Side-chain choices in a minibinder against Rpo4

The target is Rpo4, a subunit of the DNA-directed RNA polymerase of Thermoprotei archaea. The site combines its N-terminal strand with a largely hydrophobic helical surface next to it.

Target sequence: MELLSYKHLTYSEVVEILKKFMESEEEFSHMVSRVYEYASKMVKCVSGGEVVKELVSKLGLKEVTAVMLVNNCPSSIDEVRALLNFESRTFETEELNEVLEILNSCCRH

Starting binder, 66 residues: MDFQFLEFEVKDGDEKIDGVGFYFKDDDEDYFIVLTDDGVYYFSKDDLGDSDDILDLALKAAKKIF

Predicted complex (target, then binder):
């Protein structure tokens, strides 16, 4: 058995996937509905997947870190710093501000 | 409470799964749900064991689907 690819998903991507699934299926578990409902409530950036790509390409973040940033939409440097625990390097203040600028282009509070 | 999500593609010989995995943690129980073209698969903690890595859960689930 071989893993070919994987991608961590933002809340907005999950909402789109589940919306399509629920529109195409007549029956599905209430657990699917619960996931959809939770993810829909938690979306703060409707273009989450695109923002993740930008964070990865511009800051070199791990995908899981970028997903956490987009899903949480932090609004301060201290909040961003708290979400960088999985990164193996130190971030300059200018880099942290760039993260906030990228998030602010999409995040709605 | 703790929700994690993964889109993944796994191959075993001529068989392939394109799946979307949803990890949902409740006070009582952990769930891992996999959407595929062939259907929806539901897994409990007893089915897959404990893991803090959604990729590991996806691989374990794929083994049971094949």
């Amino acid at each position: 058995m071989e893993l070919l690819s994987y991608k961590h998903l933002t809340y907005s991507e999950v909402v789109e996937i589940l919306k399509k699934f629920m529109e195409s299926e007549e029956e599905f578990s209430h657990m699917v509905s619960r996931v959809y409902e939770y993810a829909s409530k938690m979306v703060k950036c409707v273009s989450g997947g695109e923002v993740v790509k930008e964070l990865v390409s511009k800051l070199g973040l791990k995908e899981v870190t970028a997903v956490m940033l987009v899903n949480n939409c932090p609004s301060s440097i201290d909040e961003v710093r708290a979400l960088l625990n999985f990164e193996s390097r130190t971030f300059e203040t200018e880099e942290l501000n760039e993260v906030l600028e990228i998030l602010n282009s999409c995040c709605r509070h | 409470m703790d929700f994690q999500f993964l889109e993944f593609e796994v191959k075993d010989g001529d068989e392939k799964i394109d799946g979307v995995g949803f990890y949902f943690k409740d006070d009582d129980e952990d769930y891992f749900i996999v959407l595929t073209d062939d259907g929806v698969y539901y897994f409990s903690k007893d089915d897959l064991g404990d893991s803090d890595d959604i990729l590991d859960l996806a691989l374990k689930a794929a083994k049971k689907i094949f």

All structures and binding effects described here are computed, not measured. The binder's first strand pairs with the target's backbone between Glu2 and Leu9, its sheet covers the target's helices, and its own helix lies over the target's N-terminal end. Each mutant is made from and compared with the reference, meaning the best design so far, initially the starting binder.

Y31F leaves predicted affinity about the same. Either ring at this third-strand position rests on the target's Met31, so the hydroxyl seems dispensable. The binder's Phe24 loses touch with that methionine at no evident cost.

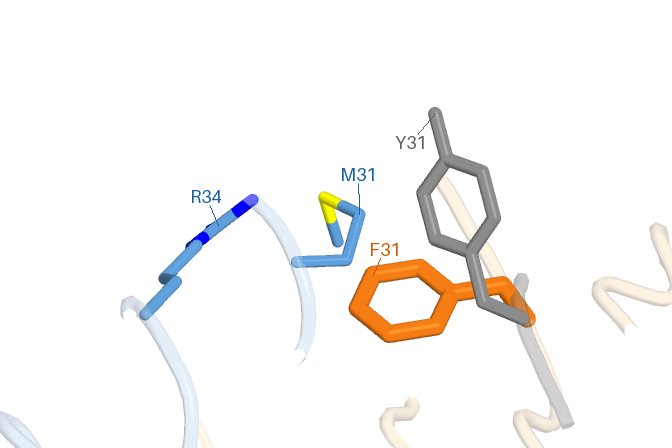
Y31F beside target Met31 and Arg34, with the old side chain in gray, the new one in orange and target residues in blue. Each close-up shows one of several predicted models, with close polar atoms joined by dashes; a bond that most other predictions lack is treated as absent in the text.

With K16L, the modelled interface is essentially unchanged. Lysine and leucine both only graze target Leu4 from the second strand, probably too lightly for extra hydrophobicity to matter.

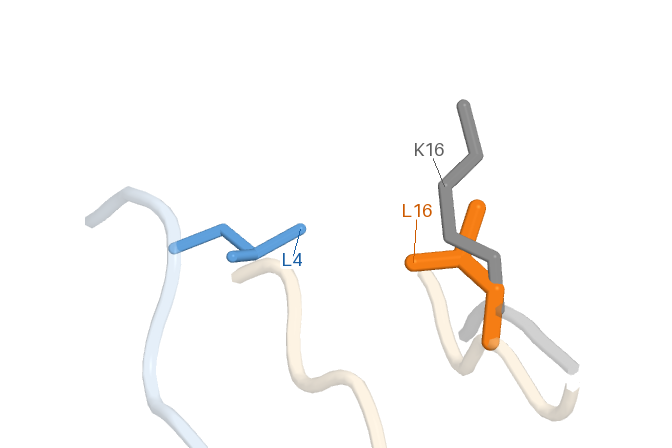
K16L next to target Leu4.

L6N sharply decreases predicted affinity. The binder's Leu6, in the pairing strand, lies against target Tyr6 and His8, whereas the asparagine mutant has no reliably modelled binding arrangement. A small polar amide is presumably a poor substitute for leucine against those rings.

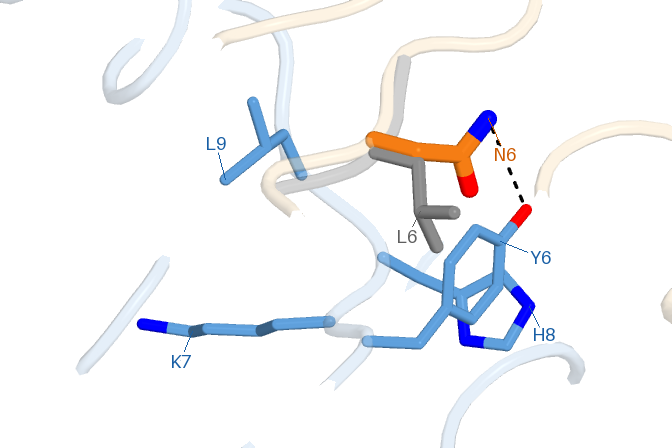
L6N with target Tyr6, Lys7, His8 and Leu9.

The modelled interface deteriorates with F5M. Methionine keeps this first-strand position's backbone hydrogen bond to target Leu9 and its packing against Leu9, Tyr11 and Val14, while binder Phe3 gains contact with Tyr11. The contacts don't explain the loss, though a flexible chain may fill the space less well than a flat ring.

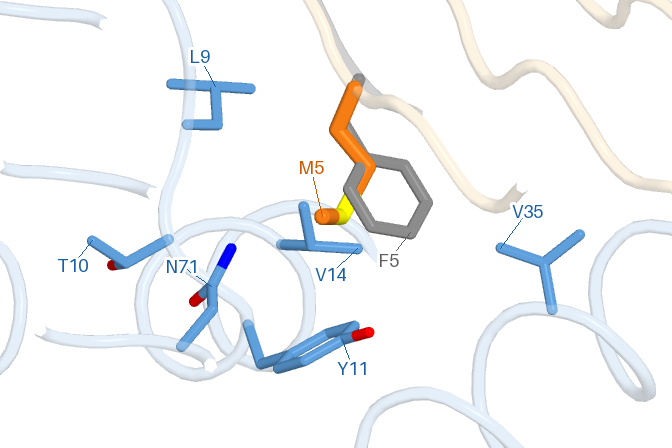
F5M among target Leu9, Tyr11, Val14 and Val35.

L6E brings a large decrease in predicted affinity, and the complex can no longer be modelled with confidence. Leucine's packing on target Tyr6 and His8 is probably hard to replace with a carboxylate, which prefers to stay in water.

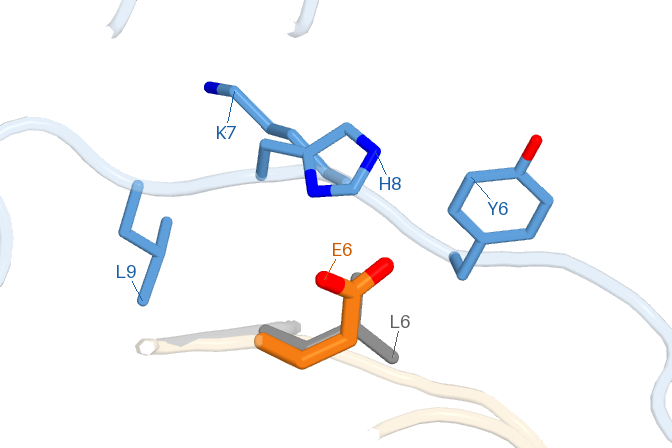
L6E alongside target Tyr6 and His8.

For F22V, predicted affinity holds steady. Phenylalanine reaches from the second strand to target Val14, Leu18 and Val35, while valine reaches only Val35. Among other shifts, binder Leu35 picks up target Leu18 and Val32, which may compensate.

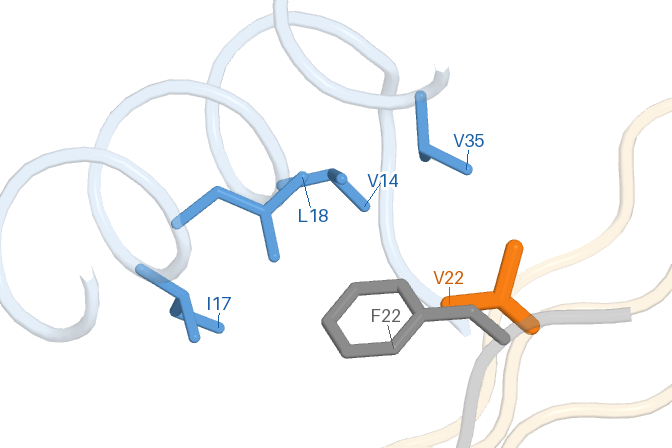
F22V facing target Val14, Ile17, Leu18 and Val35.

A62L makes the modelled interface deteriorate badly. Both side chains touch target Met1 from the binder's helix, but with leucine, binder Lys63 loses that methionine and binder Glu9 loses its hydrogen bond to target Ser5. New contacts elsewhere, including a hydrogen bond from binder Tyr42 to target Ser29, don't make up for it. The extra bulk may crowd the target's N-terminus.

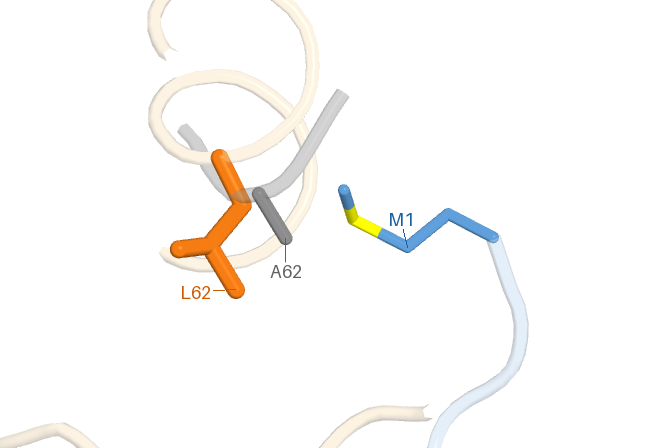
A62L against target Met1.

F3M increases predicted affinity, and this mutant becomes the reference. Near the start of the binder's first strand, methionine lies against target Tyr38 just as phenylalanine does. The contacts offer no explanation, although a flexible side chain might settle against the tyrosine more easily.

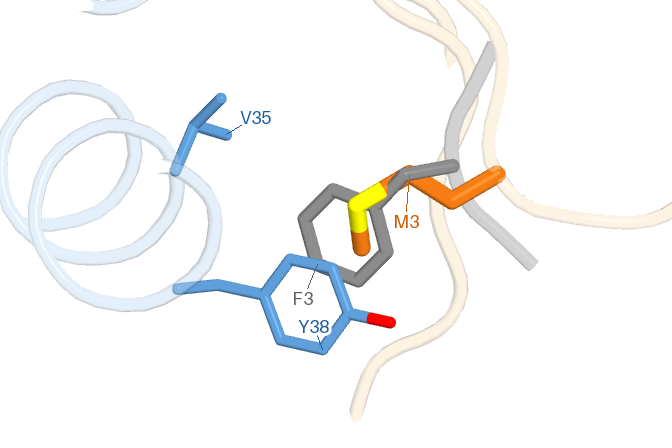
F3M near target Val35 and Tyr38.

L6E, now on the F3M background, again decreases predicted affinity steeply. No trustworthy complex emerges once glutamate replaces the leucine on target Tyr6 and His8, so binder Met3 does not rescue this change.

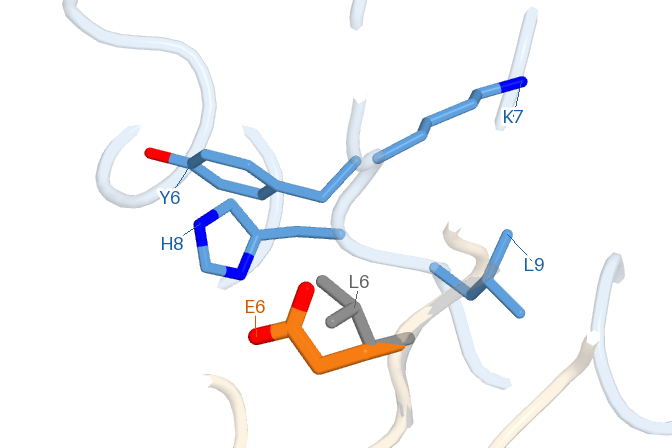
L6E on the F3M background, with target Tyr6 and His8.

E9M makes no real difference to the modelled interface. Methionine preserves the first strand's backbone hydrogen bonds to target Leu4 and Ser5 and the packing on Leu4, but gives up the side-chain bond to Ser5. That bond appears expendable, which suggests its loss alone doesn't account for the A62L result.

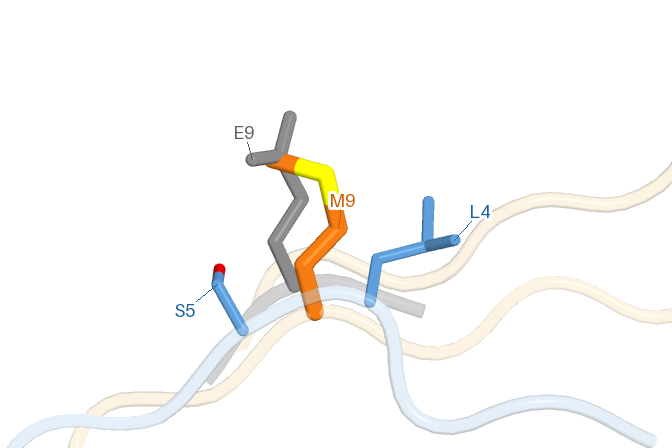
E9M across from target Leu4 and Ser5.

Predicted affinity decreases with F5Y. Tyrosine keeps the backbone bond to target Leu9 and the contacts with Leu9, Tyr11 and Val14, while binder Leu59 slips off target Met1. The hydroxyl may be awkward in these hydrophobic surroundings. Together with F5M, this suggests a preference for phenylalanine's particular shape and nonpolar ring.

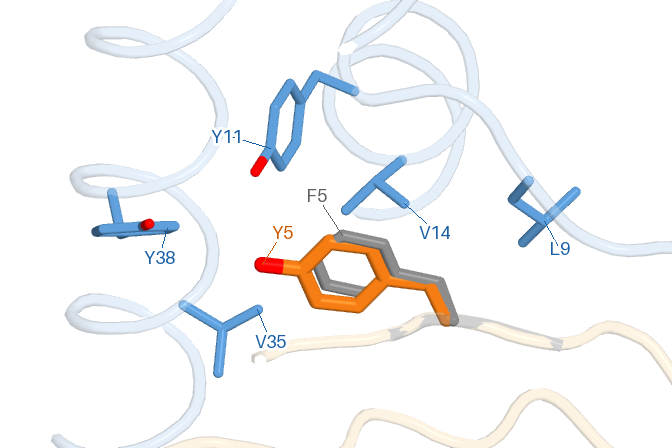
F5Y surrounded by target Leu9, Tyr11, Val14, Val35 and Tyr38.

With F8W, the modelled interface deteriorates severely. Tryptophan still meets target Tyr6, as phenylalanine does, but the contacts of binder Glu9 with target Ser5 and binder Leu59 with target Met1 are weakened or lost. The larger ring, in the middle of the pairing strand, plausibly disturbs how the target's strand sits.

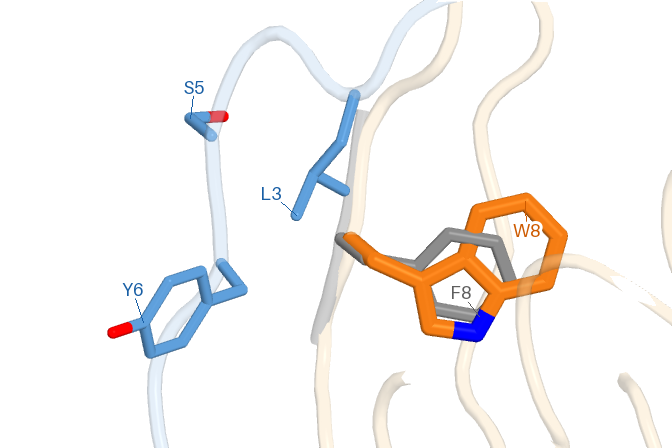
F8W beside target Leu3, Ser5 and Tyr6.

F24I leaves predicted affinity roughly level. Both residues contact target Val35 from the second strand. The binder's Met1 gains contacts with target Arg34 and Tyr38, while the binder loses some to target Leu3, Val14 and Ile17, so the shifts may cancel.

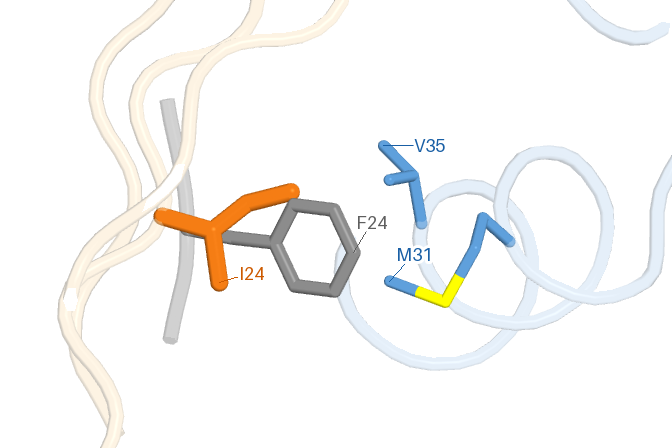
F24I near target Met31 and Val35.

The modelled interface improves with F22I, which joins F3M in the reference. Isoleucine keeps target Val35 but gives up Val14 and Leu18. Meanwhile binder Met3 reaches Val35, and binder Met1 forms a backbone hydrogen bond to target Tyr38. A smaller residue may let this end of the binder settle closer. Valine was neutral here, but it was tried without F3M, so the difference could reflect either isoleucine's extra carbon or the background.

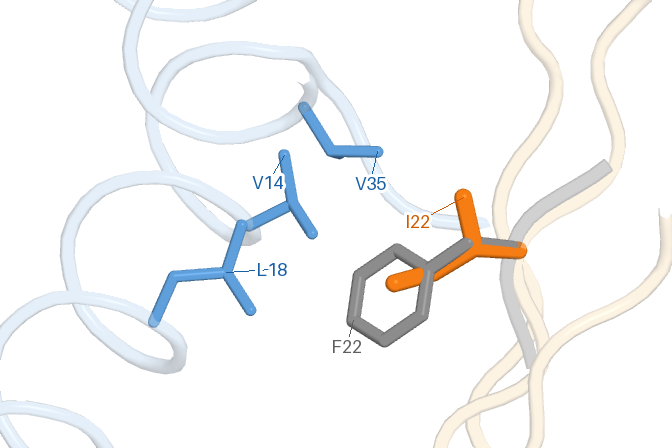
F22I facing target Val14, Leu18 and Val35.

K11Y decreases predicted affinity. At this end of the pairing strand, lysine lies along target Glu2 and Leu4. Tyrosine retains Leu4 and the backbone bond to Glu2 but loses the packing on Glu2, and binder Leu59 loses target Leu3. A long, positive side chain probably suits the acidic neighbour better, although no salt bridge is modelled.

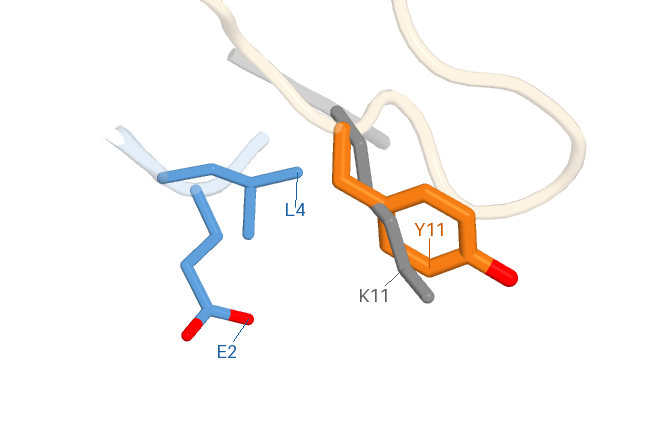
K11Y with target Glu2 and Leu4.

After K63E, predicted affinity is much as before. Either residue touches target Met1 from the binder's helix, so the sign of the charge seems unimportant. At the far end, the binder's own Met1 trades its hydrogen bond to target Tyr38 for contact with target Met68.

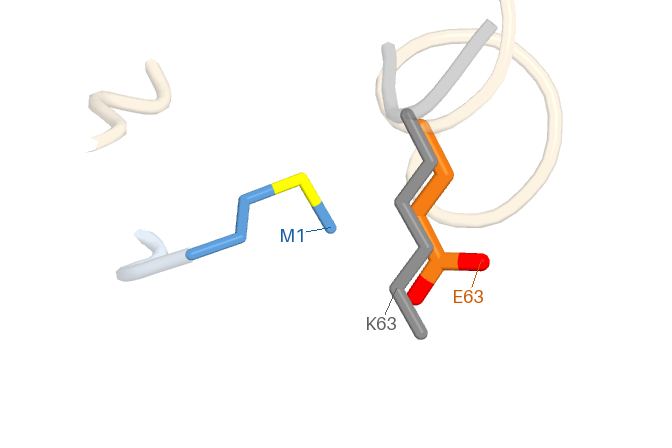
K63E next to target Met1.

L6A makes the modelled interface deteriorate, though less drastically than the polar replacements did on earlier references. Where leucine rests on target Tyr6 and His8, alanine only brushes Lys7, His8 and Leu9, and binder Phe8 also loses Tyr6. Taken together, the changes here suggest that both bulk and nonpolar character matter.

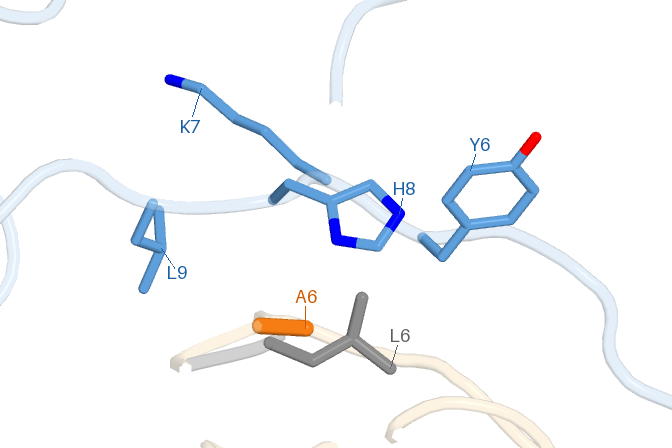
L6A opposite target Tyr6, Lys7, His8 and Leu9.

V40I has no appreciable effect on predicted affinity. Both side chains pack against target Phe21 from the fourth strand, where an extra carbon apparently fits without adding anything.

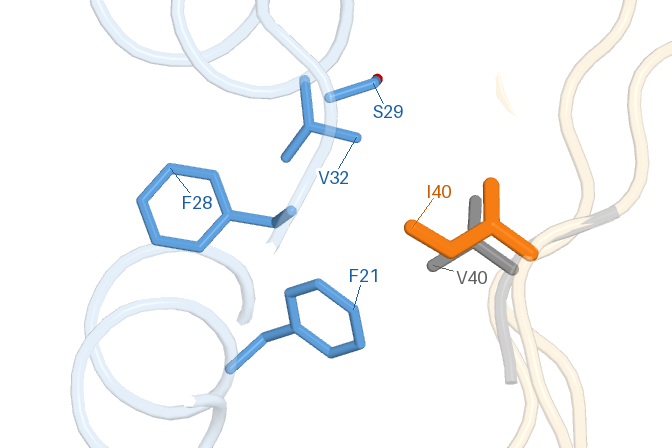
V40I near target Phe21, Phe28, Ser29 and Val32.

The modelled interface is also about the same with K63F. The ring contacts target Met1 as lysine does, reinforcing the impression of a tolerant position.

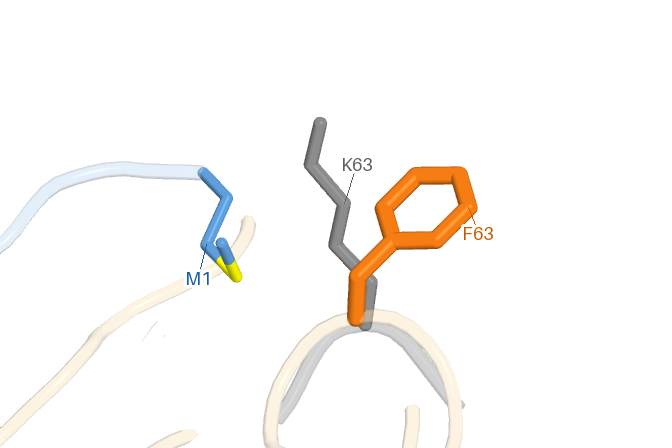
K63F beside target Met1.

The best design overall carries F3M and F22I. Its interface is modelled with confidence, and its predicted affinity is higher than that of the starting binder.

Final sequence: MDMQFLEFEVKDGDEKIDGVGIYFKDDDEDYFIVLTDDGVYYFSKDDLGDSDDILDLALKAAKKIF

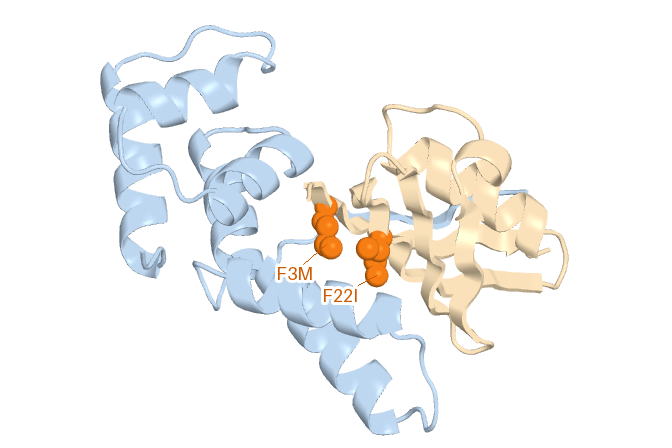
The final complex, with the target in pale blue, the binder in pale orange and the side chains that differ from the start as orange spheres.

For this target, the predictions favor a binder strand that pairs with the backbone from Glu2 to Leu9 and carries closely fitted side chains. On the binder, that means Phe5 against target Leu9, Tyr11 and Val14, Leu6 against target Tyr6 and His8, Phe8 against target Tyr6, and Lys11 along target Glu2. Over the target's helices, they favor nonaromatic hydrophobic residues at binder positions 3 and 22, with methionine on Tyr38 and isoleucine on Val35. Binder position 62, by target Met1, is best kept small, while positions 9, 16, 24, 31, 40 and 63 tolerate the substitutions tried.

The changes predicted to cost most are asparagine or glutamate at binder position 6, tryptophan at 8 and leucine at 62. Smaller but clear penalties argue against alanine at 6, methionine or tyrosine at 5, and tyrosine at 11.